Interviewer: The target is a type II toxin-antitoxin system RelE/ParE family toxin from Phaeodactylibacter: MVKKYKVRITPKARQDLSQIVQYLRRSESNTVATNVKRGIMEAIGRLETYPESHEAFKEISTEQVVFRRMLKWEYKIVYTVDKEELVVLVVKIYHSHQRQEEIIDELKS

The starting antibody Fv, numbered sequentially along each chain, is: VH: QVQLQQPGSELVRPGASVKLSCKASGYTFTDSYVHWVKQRPGQGLEWIGNIFPGSDDINYNEKFKRKATLTVDTSSNTAYMELSSLTSEDSAVYFCTVRSFRYWGQGTSVTVSS VL: DVVMTQTPLSLPVSLGDQASISCRSSQSHQLFNILGYVHWYLQKPGQSPKLLIYKVSNRASGVPDRFSGSGSGTDFTLKISRVEAEDLGVYFCSQTLFTPVTFGGGTKLEIK

Here is the predicted structure of the unmutated complex.
Amino acid sequence: MVKKYKVRITPKARQDLSQIVQYLRRSESNTVATNVKRGIMEAIGRLETYPESHEAFKEISTEQVVFRRMLKWEYKIVYTVDKEELVVLVVKIYHSHQRQEEIIDELKS
Amino acid sequence: QVQLQQPGSELVRPGASVKLSCKASGYTFTDSYVHWVKQRPGQGLEWIGNIFPGSDDINYNEKFKRKATLTVDTSSNTAYMELSSLTSEDSAVYFCTVRSFRYWGQGTSVTVSS
Amino acid sequence: DVVMTQTPLSLPVSLGDQASISCRSSQSHQLFNILGYVHWYLQKPGQSPKLLIYKVSNRASGVPDRFSGSGSGTDFTLKISRVEAEDLGVYFCSQTLFTPVTFGGGTKLEIK
Repeated sequence: MVKKYKVRITPKARQDLSQIVQYLRRSESNTVATNVKRGIMEAIGRLETYPESHEAFKEISTEQVVFRRMLKWEYKIVYTVDKEELVVLVVKIYHSHQRQEEIIDELKS
Repeated sequence: QVQLQQPGSELVRPGASVKLSCKASGYTFTDSYVHWVKQRPGQGLEWIGNIFPGSDDINYNEKFKRKATLTVDTSSNTAYMELSSLTSEDSAVYFCTVRSFRYWGQGTSVTVSS
Repeated sequence: DVVMTQTPLSLPVSLGDQASISCRSSQSHQLFNILGYVHWYLQKPGQSPKLLIYKVSNRASGVPDRFSGSGSGTDFTLKISRVEAEDLGVYFCSQTLFTPVTFGGGTKLEIK
């Protein structure tokens, strides 16, 4: 029995993606930026099934709310799963080169 | 038409145990936490803990961890809470609630009396 | 434990008035802002609580639009734009981000 989740993205995570796309346009090309955006959005969309299969992000999780982290290429996508409402909420998207402590501090501040 | 059926009352003696039931219908029992909430007369609400049927996901308020034991029987769609070593402080109404606190049983009034 | 402090404890109103109830959490946490795991309930005498607002501002099914919720950080508010007789009772807030789940102490909405 496969549960299907509604996948939503917070305004902050949408801003994160926009910043990634803008950076890639400047540093690579419009084509690269478009392909990366599409790939990240497709990976996020796949969270509609089996969203609890990815690594728990224990540093920001609580006993009531588990955050998880998915990797797409060099990008990490942080989300939480509400298994009662069948909602996945994407809260942060960042490049793996960013320091993990900075991401944790931002999400916990 | 989610329904949670709880017995209306239980009269028990100090030092004994009681096992309260919460029979669920109108939704898929294994899709939702069952929460248990205590309310003493004229007082607020205290969360005891929850259990996700069909998994090992059980969480307790530390205050109740040595008082309450949560179980489920998925074949009968029934959640249970056992309260042990009863004292007068355990006299209260005990609710079960599901679907992120959307649906509540009518509560079981537990009276601990000699 | 996260303490949810409600004010006022009692709120006398006339029918048709606007009412405003406050709930303050003892912890400030960015995840409250992101997730909004603060909720509101009404309990009438002899009844079980009924969910009104979930995740700060979302009305539960069947809840009239005269009920609204708002807030962020540590401060959350429930508003009733025009109080009706069926709105009288005790209101509770809760938080479900941290274990244990905790409820506010209640606000009794009553007729002057």

Designer: The structures and binding effects here are model predictions, so experiments might show something different.

Interviewer: By your best estimate, does VH Y33G with VL V101I strengthen, weaken or preserve binding?

Designer: Weakens it, by this estimate. Glycine removes the CDR-H1 ring that lies against target K83 and E84, while VL V101 in CDR-L3 only grazes target Q64. The mutant cannot be placed reliably, and neither substitution can be singled out.

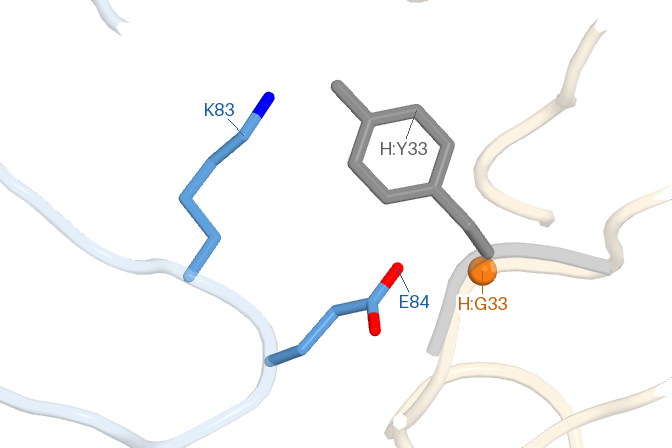
VH Y33G near target K83 and E84, with the old side chain gray, the new one orange and target residues blue. These views use one predicted model apiece and draw its polar contacts as dashes; the text counts only contacts that most of the models share.

Interviewer: Is the binder improved by VL L97D?

Designer: It appears not; predicted binding worsens. This CDR-L3 leucine rests against target V65, where a charge is probably unwelcome, though the mutant's pose is uncertain.

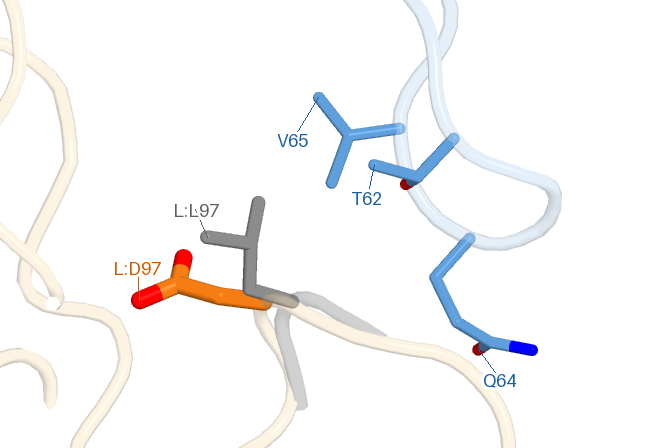
VL L97D, overlaid on the earlier pose, near target T62, Q64 and V65.

Interviewer: Would you expect VH F52M to help engage the target?

Designer: No, it should hinder engagement. The CDR-H2 ring offers target K83 a flat surface that flexible methionine may not reproduce, but no dependable pose confirms this.

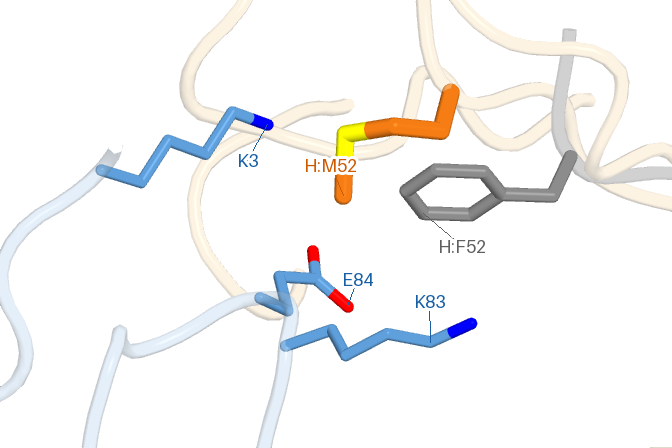
VH F52M near target K3, K83 and E84.

Interviewer: Does the VH S100K mutant bind worse than the starting design?

Designer: No, it is predicted to bind better, and becomes the working design. The CDR-H3 serine hydrogen-bonds to target E84. Lysine lies along E84 and E85 and reaches D82 for a salt bridge, so its length and charge seem to suit this acidic patch.

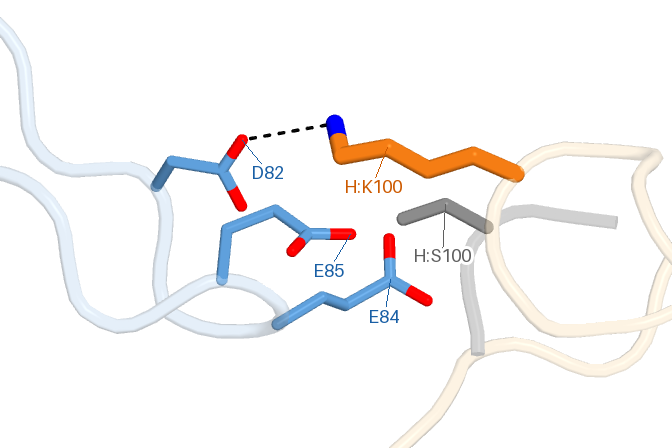
VH S100K near target D82, E84 and E85.

Interviewer: What is your estimate for VH K100Y?

Designer: Weaker predicted binding. The pose is unresolved, but neutral tyrosine cannot replace the salt bridge to target D82.

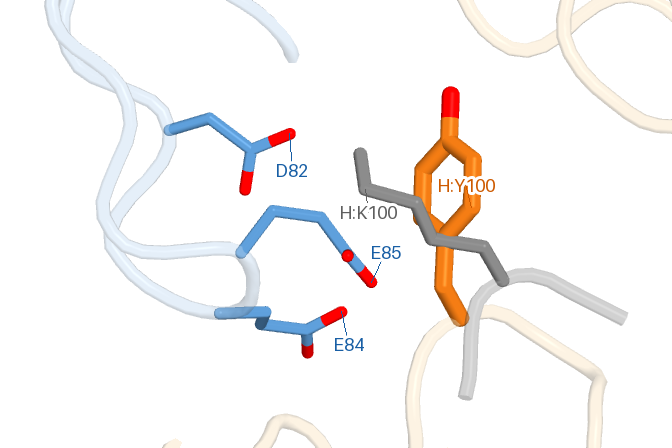
VH K100Y near target D82, E84 and E85.

Interviewer: Does VL H29N improve the binder?

Designer: It appears so, with a large predicted gain, and it joins the working design. Both residues touch target K108 from CDR-L1, so the benefit may be indirect. VL Q30 gains a backbone hydrogen bond with target L107, and VL V101 settles against Q64. Meanwhile VL T99 moves its hydrogen bond from target Q64 to the E63 backbone, and VL F98 eases away from T62.

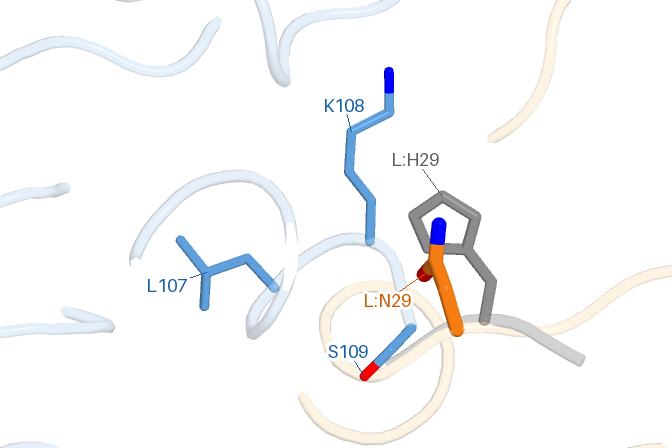
VL H29N near target L107, K108 and S109.

Interviewer: Should VH K100Y with VL F98Y help engagement?

Designer: No, I expect it to hinder greatly. VL Y98 in CDR-L3 meets target T62, but VH Y100 gives up the D82 salt bridge. That loss probably contributes, given how K100Y fares alone.

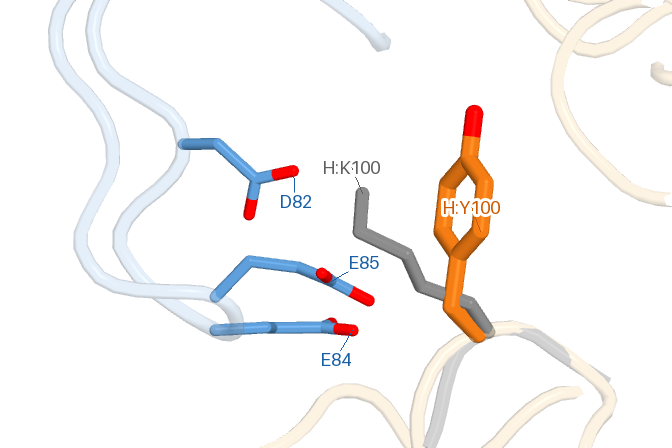
VH K100Y beside target D82, E84 and E85.

Interviewer: Is the mutant with VL Q30W and L97P worse than the working design?

Designer: Yes, far worse in the prediction. The CDR-L1 tryptophan reaches target V91, but VL Q30 and L31 lose their backbone-to-backbone bonds with the target's tail. Proline, which lacks an amide hydrogen, loses the bond to target T62 and the contact with V65. Either substitution could be responsible.

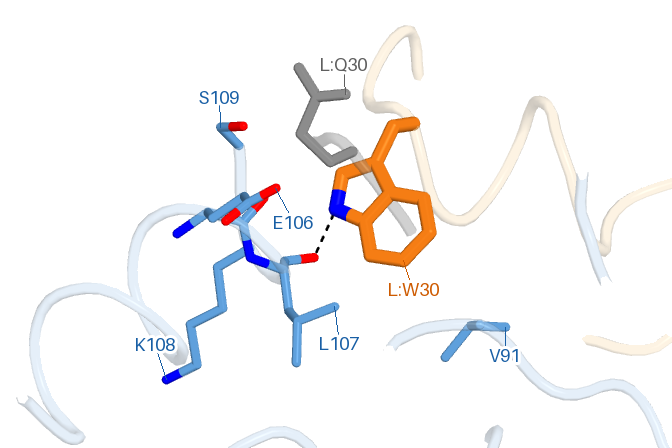
VL Q30W near target V91, E106, L107, K108 and S109.

Interviewer: Does VH K100G strengthen, weaken or preserve binding?

Designer: Weakens it, by this estimate. Glycine hardly reaches target E84 and leaves D82 without that salt bridge. Since serine and tyrosine also trail lysine, charge with reach seems to matter more than size.

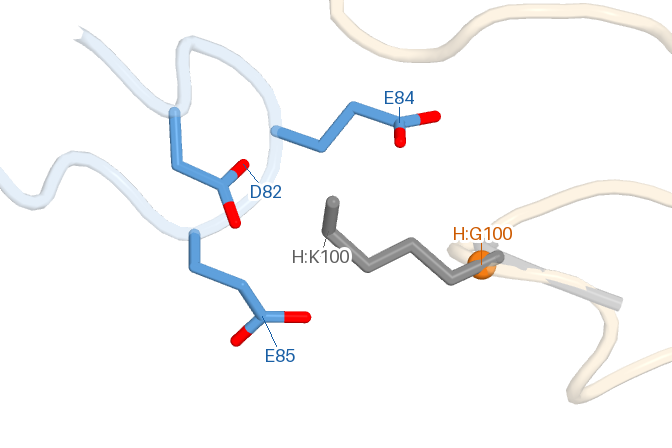
VH K100G near target D82, E84 and E85.

Interviewer: Is the binder improved by VL T96V?

Designer: It appears not; predicted binding worsens sharply. Both CDR-L3 residues only brush target Q64 and V65, and VH N50 even gains a hydrogen bond to Q64. The contacts don't explain the drop.

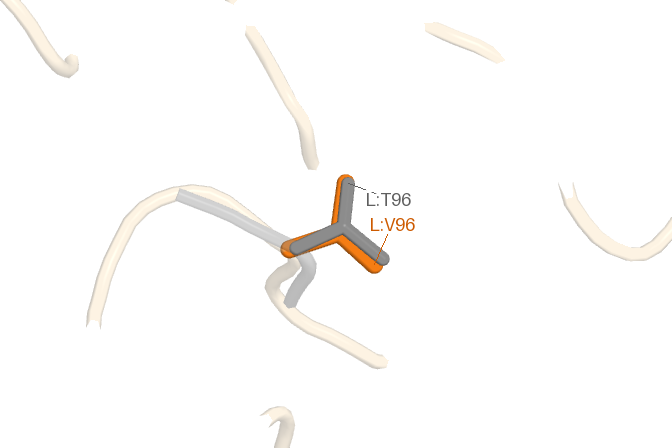
VL T96V, with no target residue close enough to be drawn.

Interviewer: Would you expect VL L31F to help?

Designer: No, it should hinder engagement severely. This CDR-L1 leucine nestles among target I60, F67 and L107 and bonds to the L107 backbone. Phenylalanine adds contact with V91, but both it and VL Q30 lose their backbone bonds to L107. The bigger ring may push the two backbones out of alignment.

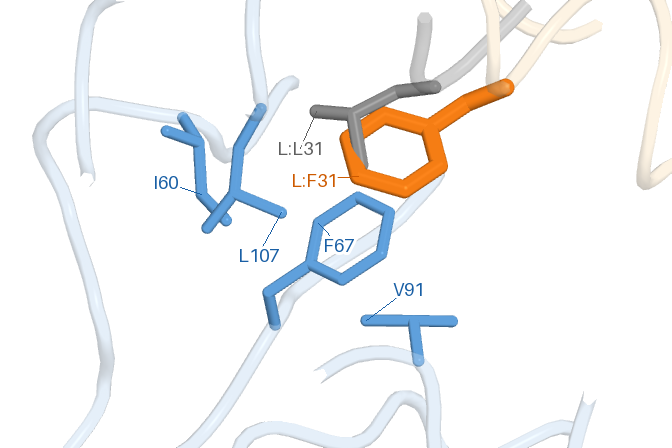
VL L31F near target I60, F67, V91 and L107.

Interviewer: Is VH Y33S worse than the working design?

Designer: Yes, it is predicted to be worse. Serine keeps the backbone bond to target E84 but loses the ring's contacts with K83 and E84. VH D57 also loses its salt bridge to K83, suggesting that the ring helps position that lysine.

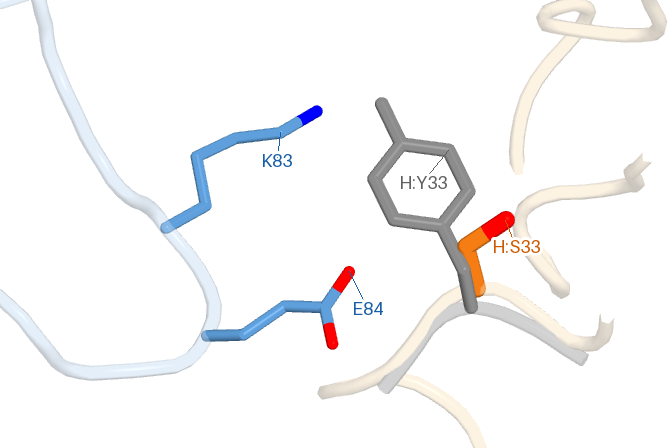
VH Y33S near target K83 and E84.

Interviewer: How do you estimate VL L31I with T96M affects binding?

Designer: It weakens greatly, by this estimate. Isoleucine trades target I60, F67 and L107 for V91, while methionine engages T62 and Q64. The pose shifts, separating VH Y33 from target K83 and VH K100 from E85. The two substitutions' effects can't be told apart.

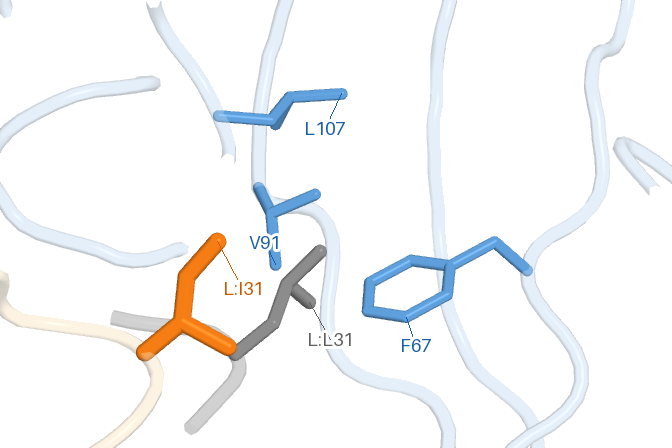
VL L31I, with the old binder overlaid on the new pose, near target F67, V91 and L107.

Interviewer: Does VL F98Y alone improve the binder?

Designer: It appears not; modelled binding worsens. Tyrosine makes fuller contact with target T62, but VL T99 loses its bond to the E63 backbone, which may outweigh that gain.

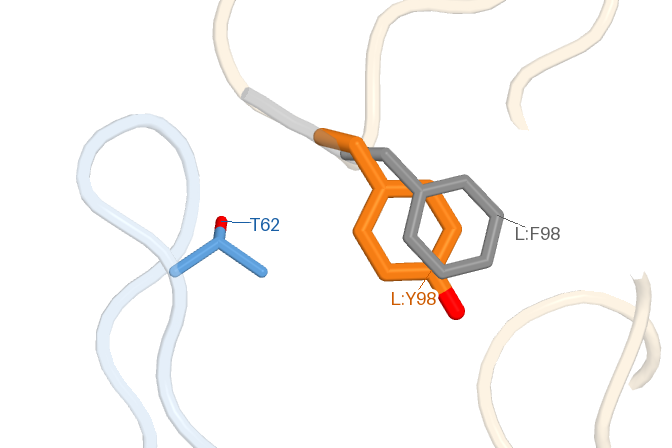
VL F98Y near target T62.

Interviewer: Would you expect VL L97H with T99S to help?

Designer: Yes, it should help, and both enter the working design. Histidine keeps the backbone bond to target T62 and the contact with V65, and also reaches F67. Serine hydrogen-bonds to target E63 itself, where threonine bonds to its backbone. Either CDR-L3 change could supply the gain.

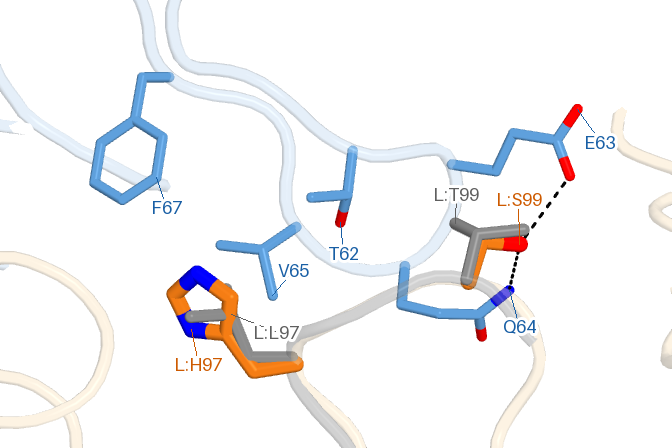
VL L97H and T99S near target T62, E63, Q64, V65 and F67.

Interviewer: Does the VH D31Y mutant bind worse?

Designer: No, it is predicted to be about equivalent, and the working design keeps aspartate. A CDR-H1 salt bridge to target K3 becomes a ring contact with the same lysine, apparently an even trade.

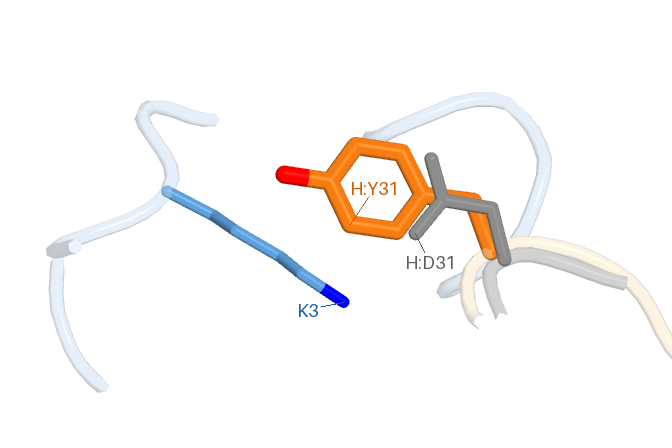
VH D31Y near target K3.

Interviewer: Does VH D57E with VL L31F strengthen, weaken or preserve binding?

Designer: Weakens it greatly, by this estimate. The CDR-H2 glutamate keeps the salt bridge to target K83, while the backbone bonds to L107 disappear again. L31F is the likely cause, given its effect alone.

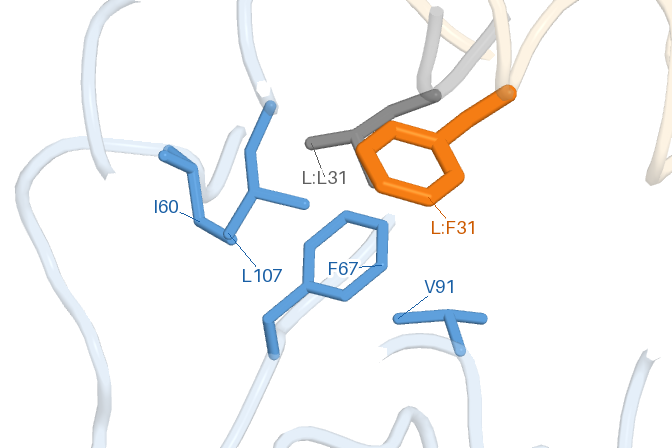
VL L31F beside target I60, F67, V91 and L107.

Interviewer: Is the binder improved by VL L35F?

Designer: It appears not; predicted binding is far worse. The CDR-L1 leucine touches target F67, and phenylalanine adds T80, L89 and V91. However, VH R102 loses its salt bridge to target E85, so the added bulk may disturb the fit elsewhere.

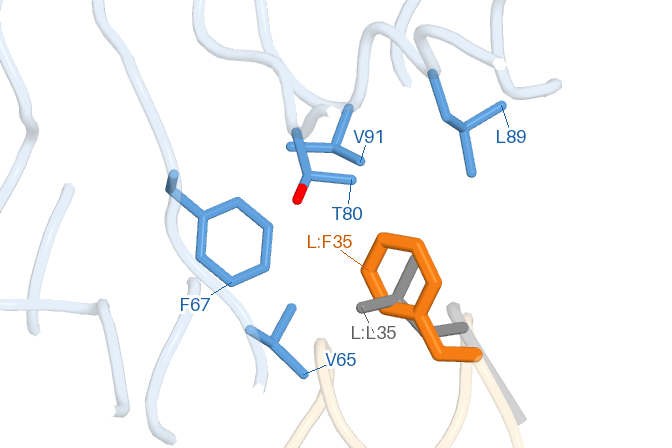
VL L35F near target V65, F67, T80, L89 and V91.

Interviewer: Which design comes out best overall?

Designer: The one carrying VH S100K with VL H29N, L97H and T99S. It has a confidently modelled interface and is predicted to bind far better than the start: VH: QVQLQQPGSELVRPGASVKLSCKASGYTFTDSYVHWVKQRPGQGLEWIGNIFPGSDDINYNEKFKRKATLTVDTSSNTAYMELSSLTSEDSAVYFCTVRKFRYWGQGTSVTVSS VL: DVVMTQTPLSLPVSLGDQASISCRSSQSNQLFNILGYVHWYLQKPGQSPKLLIYKVSNRASGVPDRFSGSGSGTDFTLKISRVEAEDLGVYFCSQTHFSPVTFGGGTKLEIK

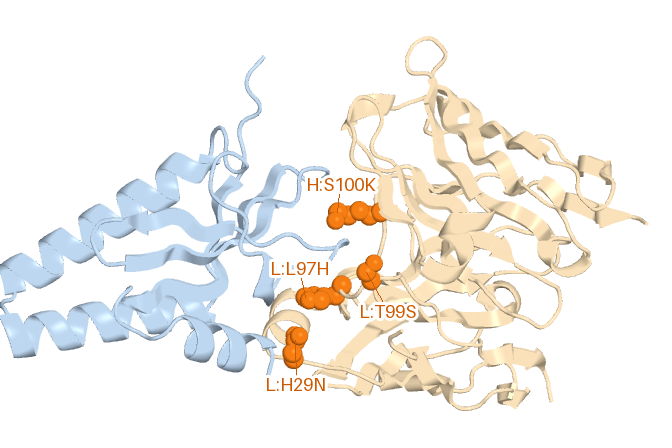
The whole final complex, with the target pale blue, the binder pale orange and side chains that differ from the start as orange spheres.

Interviewer: What does this target want from a binder?

Designer: Along target D82 to E85, the predictions favor complementary charges: VH K100 for D82, VH R102 for E85 and an acid at VH 57 for K83. They also favor keeping the rings of VH Y33 and F52 against that lysine. VH 31 is more permissive, accepting aspartate or tyrosine.

Around target F67 and L107, they favor leucines at VL 31 and 35, asparagine at VL 29, and backbone pairing of VL Q30 and L31 with the target's tail. Along target T62 to F67, they favor VL H97 and S99 together, with VL T96 and F98 retained.

They argue against removing the charge at VH 100, shrinking VH 33, putting aspartate at VL 97 or enlarging either CDR-L1 leucine to phenylalanine. Here, extra contact from a bigger side chain often comes with the loss of a hydrogen bond or salt bridge elsewhere.